The target was a dioxygenase, shown here as a sequence that may represent a single domain: MDHIVLNVRDVERALTWYTEKLGLEVVRVEEWRARTVPFPSVRLNSSTIIDFFSTSKLPDDASNAPTNLNHFCVVVDPTILSELIVSGHFTAEEIVQPPCKRFGARGDGTSLYVRDPDGNEVEVRYYPWNPDDAVQKVHI

The starting binder was a nanobody, numbered sequentially rather than by an antibody scheme: EVQLVESGGGLVQAGGSLRLSCAASGSTSGILLMGWYRQAPGKQRVVVASILSSGRTNYSNSVKGRFTISRDNAKNTVYLQMNSLKPEDTAVYYCWLLDEDDGAYWGQGTQVTVSS

Predicted starting complex, target first:
Amino acid sequence: MDHIVLNVRDVERALTWYTEKLGLEVVRVEEWRARTVPFPSVRLNSSTIIDFFSTSKLPDDASNAPTNLNHFCVVVDPTILSELIVSGHFTAEEIVQPPCKRFGARGDGTSLYVRDPDGNEVEVRYYPWNPDDAVQKVHI
Amino acid sequence: EVQLVESGGGLVQAGGSLRLSCAASGSTSGILLMGWYRQAPGKQRVVVASILSSGRTNYSNSVKGRFTISRDNAKNTVYLQMNSLKPEDTAVYYCWLLDEDDGAYWGQGTQVTVSS
Repeated sequence: MDHIVLNVRDVERALTWYTEKLGLEVVRVEEWRARTVPFPSVRLNSSTIIDFFSTSKLPDDASNAPTNLNHFCVVVDPTILSELIVSGHFTAEEIVQPPCKRFGARGDGTSLYVRDPDGNEVEVRYYPWNPDDAVQKVHI
Repeated sequence: EVQLVESGGGLVQAGGSLRLSCAASGSTSGILLMGWYRQAPGKQRVVVASILSSGRTNYSNSVKGRFTISRDNAKNTVYLQMNSLKPEDTAVYYCWLLDEDDGAYWGQGTQVTVSS
């Protein structure tokens, strides 16, 4: 697992809670406060971070409320991602956004966002090849 | 670094045809695929067609049977043959490629307008 993204009402409050209550280190907080990146993170371990997205749409009490999880991410080989695109594994309607550069746990990677039939958003990404890193690959 | 240059867009009557071309120049670490997206006014950019370096293709349902994607590996050029054009095909068409290390590169777009 590379990262998860939490919907929160107040990003500074979330950062304070995770740093003070759980002892996690912050990632890109200075850049976020300077508005050079859209959100900050906290680090769980050497390979995993938690990103915080601000939203006013979290319900106080709702029996049909969406889950708090914005999306999750899996890392694949570059050739696997290209083959998934061409095989028709993801339809045009399942593709939320075309391949794009996104910040993740290993820095910038190339990400495709897809939605399952239940509306869960899944990010499928690859990183530039690096001989020093072992990449956890999803078997498909 | 890679640059993508599209050509072949323009105005055409419904039922007509156009052929788009996109040439990739510069150096890459390895081109995984090339393809086309389109963006109609006020809408999101959506996939039209993709082609792997092996020649394997995929098409959106809205263009299957009307559009054909092809590539010339020697020229690093991708083509989109668009037949039986409809007013709904009116959009800016973006060439794109996916690089092994550097991710996606996008062209500047070429306008296609299909009049009724």

All structures and effects on binding described here were inferred by computation, and none was measured.

The first candidate, L52V in CDR2, ranked about the same as the starting design. Binder Leu52 had rested against target Ser82 and Val86; the shorter valine kept only Val86, while binder Arg56 gained a salt bridge to target Glu83. Loss and gain may have offset each other, and the starting sequence remained the working design.

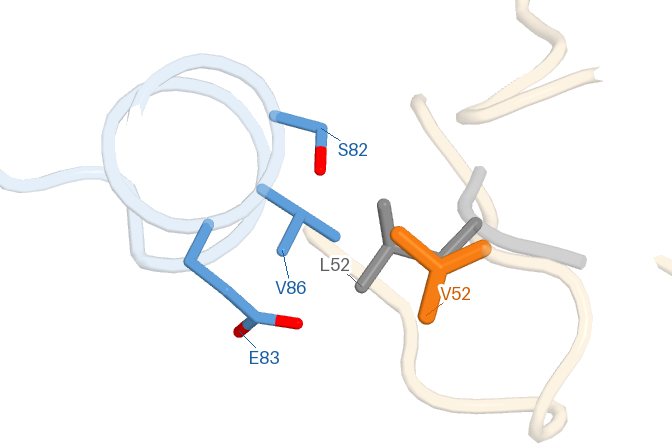
L52V beside target Ser82, Glu83 and Val86, with the old side chain in gray, the new one in orange and target residues in blue. In every panel, a dashed line is a polar contact in that particular model; only those that persist from model to model count as bonds in the text.

D101W, in CDR3, gave a poorer predicted binder. Binder Asp101 had lain against target Pro128 and hydrogen-bonded to the backbone of Trp129, whereas the tryptophan variant could not be placed reliably. The bulky indole may have been hard to accommodate beside this target loop, and it was not kept.

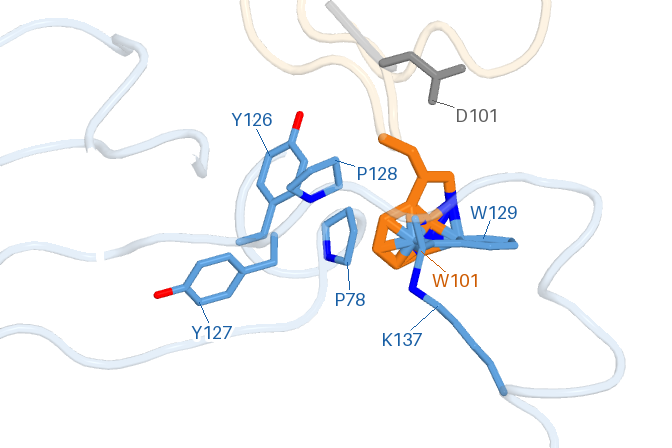
D101W near target Tyr126, Pro128 and Trp129.

With A104V, also in CDR3, the modelled interface improved. Alanine had touched only target Pro99, but valine reached Cys100 as well, and binder Trp106 gained a hydrogen bond to the Pro99 backbone. The two extra methyl groups probably filled space at this edge of the site, outweighing the loss of binder Asp101's contacts with target Pro128 and Trp129. This candidate became the working design.

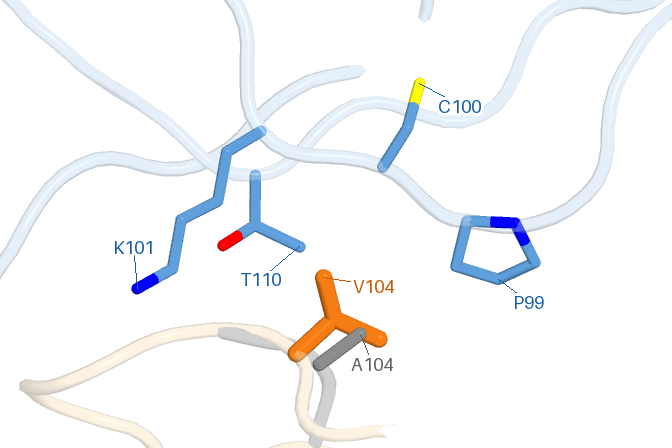
A104V with target Pro99, Cys100, Lys101 and Thr110.

The CDR2 substitution N58D ranked worse and was set aside. Binder Asn58 had leaned on target Val86, and with aspartate no dependable binding arrangement emerged. Since the two side chains are nearly the same size, the likelier cost was a negative charge next to a nonpolar surface.

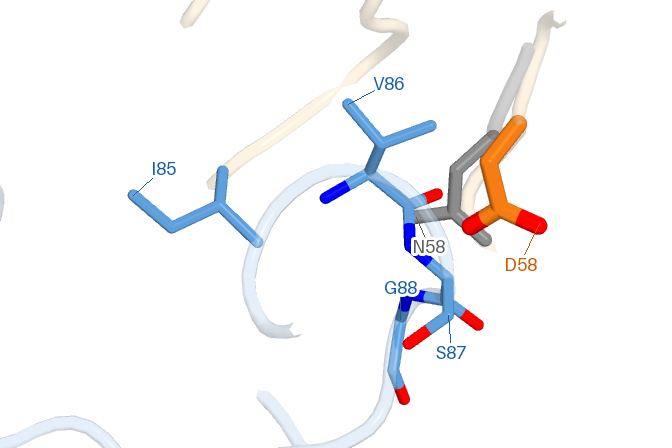
N58D alongside target Ile85, Val86, Ser87 and Gly88.

L33P+L52V+W96M came out ahead in the prediction. In CDR1, Leu33 had contacted target Ser82 and Ile85, whereas proline lay against Ser82, Glu83 and Val86 of the same helix. Binder position 52 shifted from target Ser82 and Val86 to Val86 and Ser87. In CDR3, Trp96 had covered target Ile85 and Pro99, while methionine only grazed Val86 and Pro99.

Nearby, binder Ser50 now met target Val86 and hydrogen-bonded to its backbone, and the backbone of binder Ser53 bonded to target Glu83. Binder Leu32 and Asn58 lost target Pro78 and Val86, respectively. Smaller side chains may have let the helix settle closer to CDR2, although no single substitution could be credited, and L52V alone had earlier been neutral. All three were carried forward.

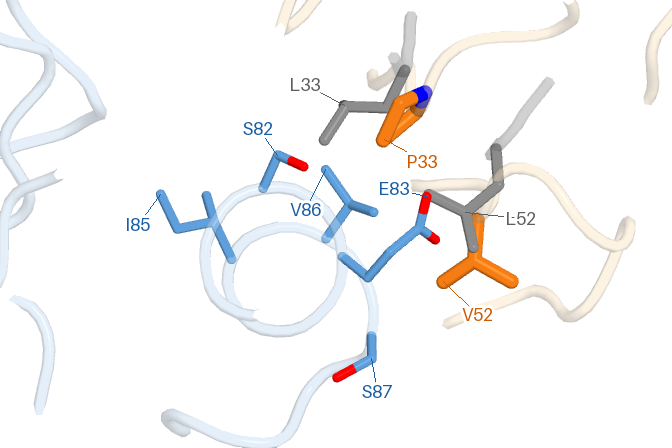
L33P and L52V with target Ser82, Glu83, Ile85, Val86 and Ser87.

Predicted affinity decreased sharply with S50W+D101R, and the pair was dropped. Tryptophan replaced the small hydroxyl-bearing side chain through which binder Ser50 had bonded to the target Val86 backbone, while binder Asp101 had by then only skimmed target Pro128 and Trp129. Crowding at position 50 was plausible, but the complex was too uncertain to show it, and the two effects were not separated.

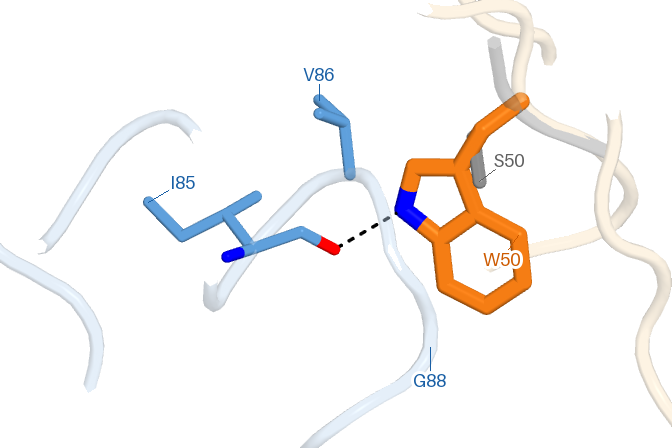
S50W next to target Ile85, Val86 and Gly88.

P33R+L98Y ranked far worse than the working design. Binder Pro33 and Leu98 had together covered target Ser82, Glu83, Ile85 and Val86, and the variant found no convincing position. A long, charged arginine and a broad tyrosine probably fitted poorly where compact nonpolar residues had met the helix. Neither was retained.

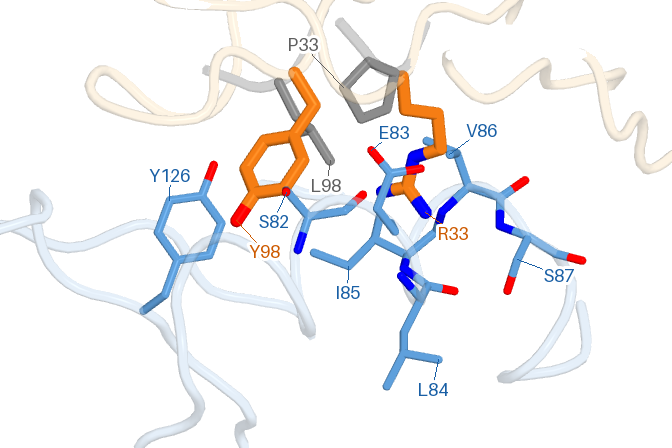
P33R+L98Y laid onto the earlier design's pose, with target Ser82 through Ser87 and Tyr126.

N58D+L98R produced a much poorer predicted binder and was discarded. Binder Asn58 had been touching target Ser87, and Leu98 had sat against target Ser82 and Ile85; no trustworthy contacts could be assigned to their replacements. Aspartate had already been unfavorable alone, and arginine may have added the cost of burying a charge beside the isoleucine.

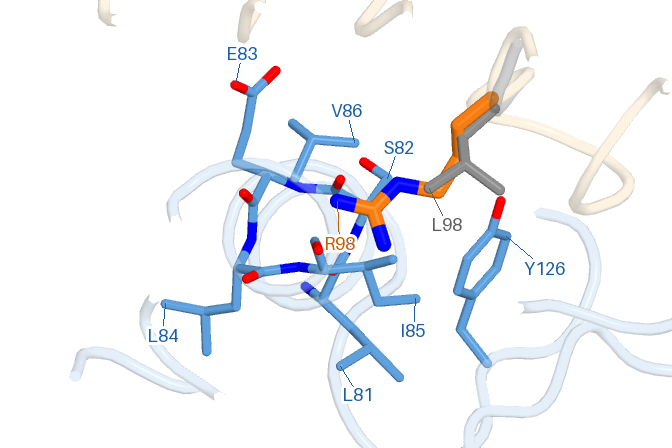
L98R superimposed on the earlier design's pose, near target Ser82, Ile85 and Tyr126.

The candidate S50W+D99I came out far behind in the prediction and was not adopted. Its placement was unresolved, whereas binder Ser50 had bonded to target Val86 and Asp99, in CDR3, to target Tyr126. The latter bond used the binder's backbone, so isoleucine could in principle have kept it unless the loop changed shape. The recurrence of S50W cast suspicion on bulk at position 50 without isolating it.

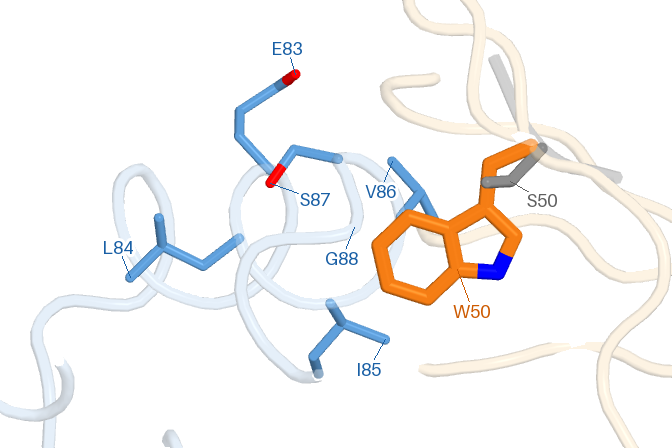
S50W overlaid on the earlier design's pose, with target Glu83 through Gly88.

Under P33G+V52T+N58D, the modelled interface deteriorated greatly. Without the proline ring, binder Gly33 only brushed target Val86; Thr52 kept target Val86 but lost Ser87, which binder Asp58 still touched. Binder Ser53 lost its hydrogen bonds to target Glu83, and binder Glu100 left target Pro78. New contacts from binder Leu32 to target Pro78 and Ser82 apparently could not compensate for a looser, more polar surface against the helix. The working design stood.

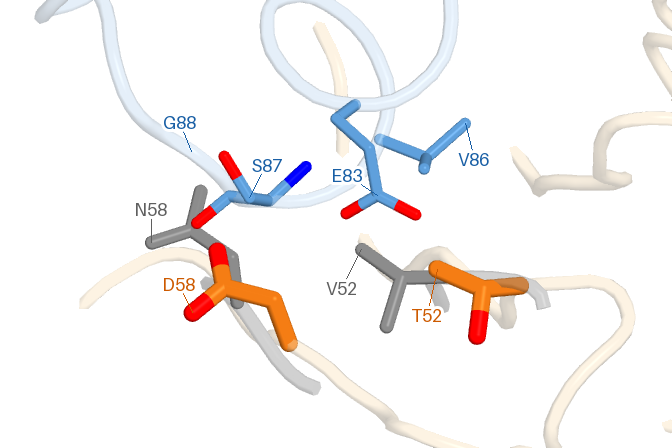
V52T and N58D with target Glu83, Val86, Ser87 and Gly88.

V52E+D99G ranked far worse and was also left behind. Binder Val52 had fitted against target Val86 and Ser87, and the Asp99 backbone had bonded to target Tyr126, but the variant had no well-defined orientation. Glutamate may have put charge against the target valine, while glycine could have made CDR3 too flexible.

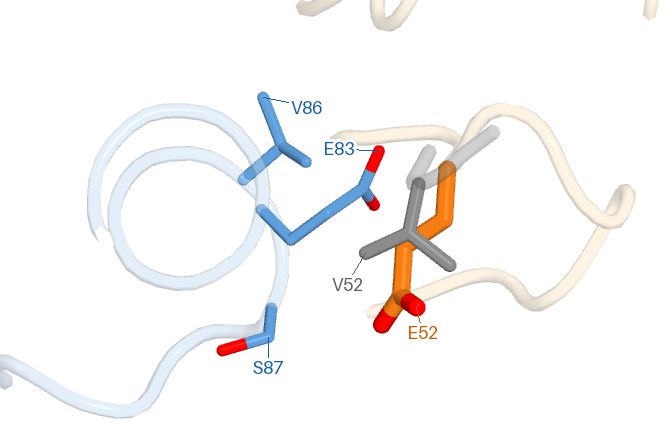
V52E near target Glu83, Val86 and Ser87.

For P33G+G103L+V104A, predicted affinity decreased steeply. The substitutions removed the binder's proline ring from the target helix, shortened the valine that had spanned target Pro99, Cys100 and Thr110, and added bulk where binder Gly103 had lightly approached target Thr110 and Tyr126. Lost packing and crowding were both possible, but without a reliable model of the complex they could not be distinguished. None was kept.

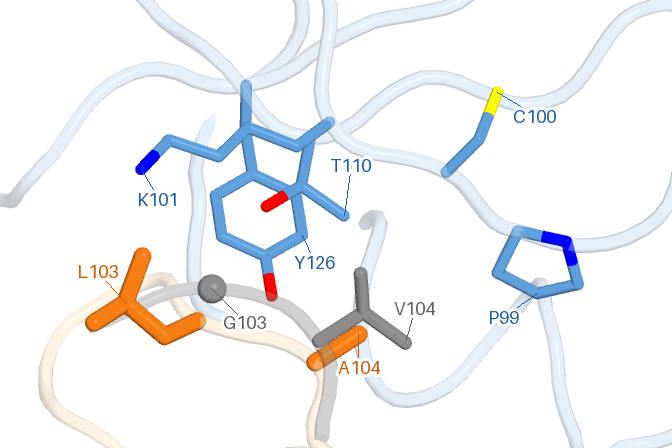
G103L and V104A laid onto the earlier design's pose, with target Pro99, Cys100, Thr110 and Tyr126.

S53M+N58P+D101N was a far poorer predicted binder and went no further. Binder Ser53 had hydrogen-bonded to target Glu83 through both backbone and side chain, whereas methionine scarcely reached it. Binder Pro58 still met target Ser87, and Asn101 remained marginal at target Pro128 and Trp129. Elsewhere, binder Pro33 lost target Ser82 and Glu83, and Trp106 lost its packing against target Pro99. The missing serine bonds offered the most direct explanation, though proline may also have strained CDR2.

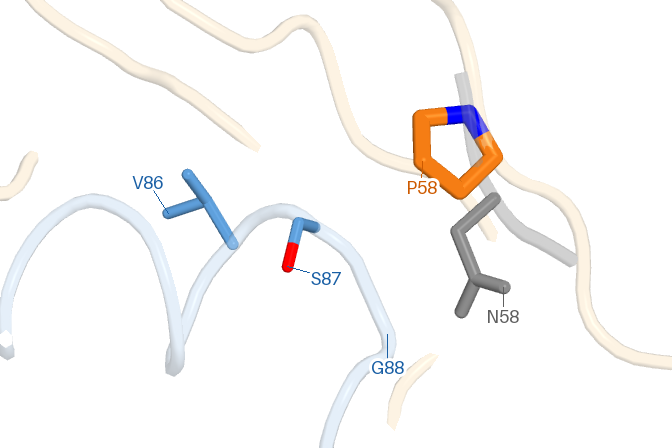
N58P beside target Val86, Ser87 and Gly88.

With P33I+G103S, the design came out well behind in the prediction, and both substitutions were rejected. Binder Pro33 had nestled against target Ser82, Glu83 and Val86, while Gly103 had hardly engaged the target. No credible arrangement was obtained for the variant. Isoleucine may have fitted the helix less well, or serine may have restricted a loop shape that glycine allowed.

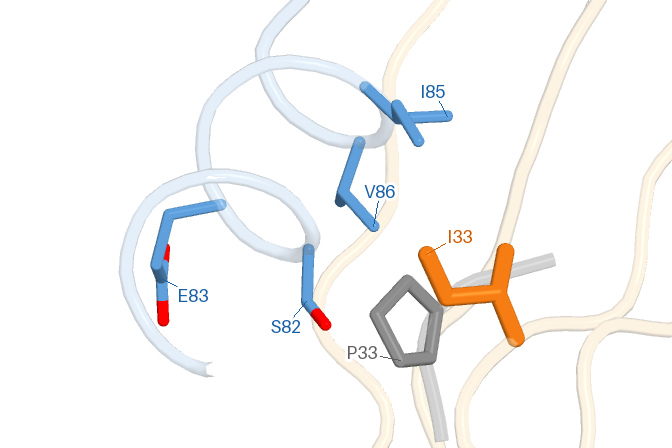
P33I with target Ser82, Glu83, Ile85 and Val86.

The single substitution L98V ranked worse. Valine preserved leucine's contacts with target Ser82 and Ile85 and even added Tyr126, so its own contacts did not explain the result. However, binder Pro33 lost its packing with target Ser82, as did binder Trp106 with target Pro99, suggesting that the shorter, beta-branched residue altered how the binder sat. Leucine stayed.

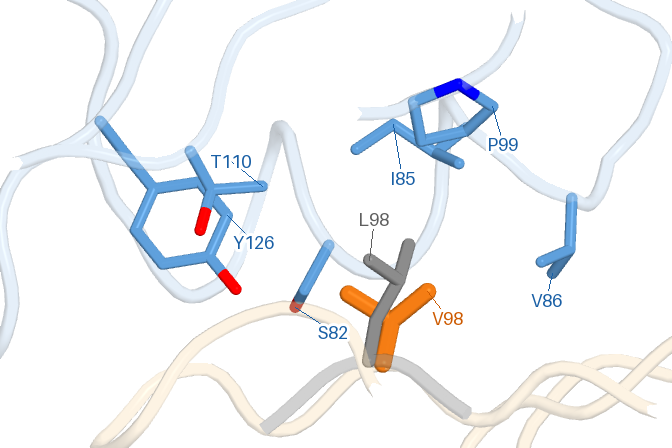
L98V among target Ser82, Ile85, Pro99 and Tyr126.

Predicted affinity increased with E100R+D101K in CDR3. Binder Glu100 had rested on target Pro78 and Thr79 and hydrogen-bonded to the latter. Arginine kept the packing and exchanged that bond for one between its own backbone and that of target Trp129. Binder Lys101, like the aspartate before it, only grazed target Pro128 and Trp129, while binder Val104 gained contact with the target's own Lys101. No new salt bridge accompanied the two charge reversals, so the benefit may have come from a repositioned loop. Both substitutions entered the working design.

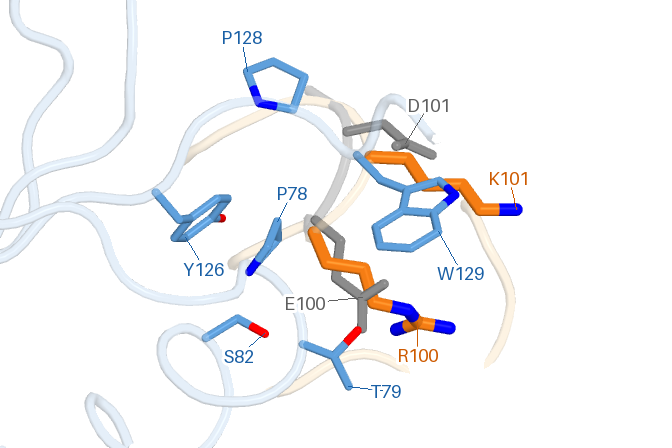
E100R+D101K with target Pro78, Thr79, Pro128 and Trp129.

The modelled interface deteriorated markedly with P33L+S53T+V104A. Binder Leu33 returned to target Ser82 and Ile85, Thr53 had no lasting contact in place of serine's bonds to target Glu83, and Ala104 kept only target Pro99, losing Cys100, Lys101 and Thr110 along with a backbone hydrogen bond to the last. Binder Ser50 and Val52 also released target Val86 and Ser87, respectively. Binder Leu32 gained target Pro78 and Tyr126, and Arg56 formed a salt bridge with target Glu83, but these seemed too little to offset losses in two patches. The candidate was abandoned.

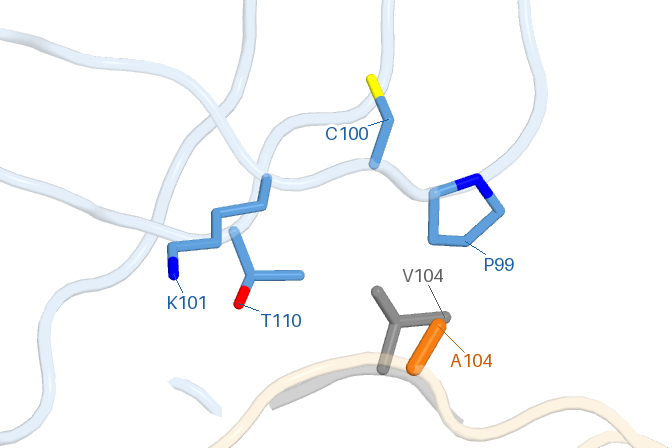
V104A near target Pro99, Cys100, Lys101 and Thr110.

S50Y+V52I ranked far worse, leaving the working design unchanged. Binder Ser50 and Val52 had both lain against target Val86, the serine also bonding to its backbone, and the variant could not be positioned with confidence. Enlarging both neighbors probably left too little room for the helix.

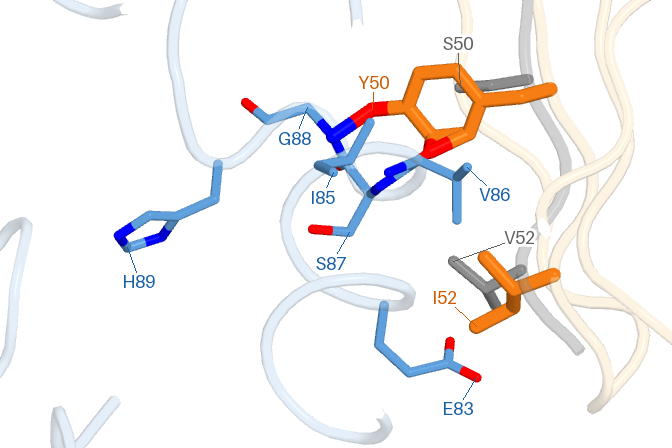
S50Y+V52I with target Ile85, Val86, Ser87 and Gly88.

The best design overall carried L33P+L52V+W96M+E100R+D101K+A104V. It ranked far better than the start, and its interface was predicted with moderate confidence.

Its sequence was: EVQLVESGGGLVQAGGSLRLSCAASGSTSGILPMGWYRQAPGKQRVVVASIVSSGRTNYSNSVKGRFTISRDNAKNTVYLQMNSLKPEDTAVYYCMLLDRKDGVYWGQGTQVTVSS

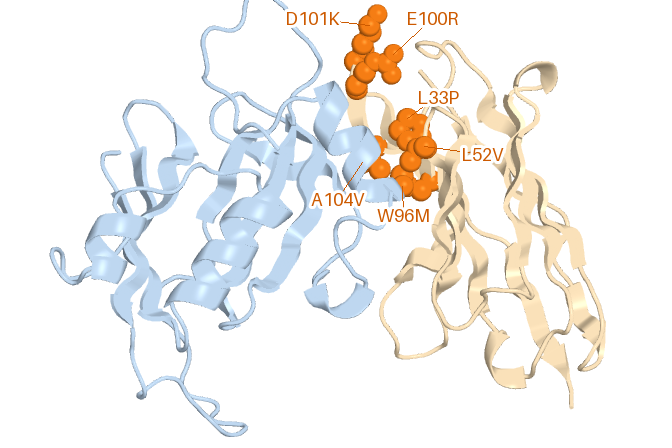
The whole final complex, with the target in pale blue, the binder in pale orange and side chains that differ from the start as orange spheres.

Taken together, the predictions favored compact side chains against the target helix from Ser82 to Ser87. Binder Pro33, Val52 and Leu98 supplied nonpolar packing, Ser50 and Ser53 offered small hydrogen-bonding groups to the target Val86 backbone and Glu83, and neutral Asn58 met target Ser87. Around target Pro98, Pro99 and Cys100, the models preferred a hydrophobic surface, formed by binder framework residues Tyr37 and Trp106 and by valine rather than alanine at 104. Backbone hydrogen bonds from binder positions 99, 100 and 104 tied CDR3 to target Tyr126, Trp129 and Thr110, with binder Arg100 and Lys101 favored as a pair over the original acidic residues.

The predictions argued against aspartate at binder position 58, valine at 98 and tryptophan at 101, each tested alone. Less certainly, because the evidence came from combinations, they disfavored aromatic bulk at 50, charge at 52 or 98, and the replacements tried for Pro33 and Ser53.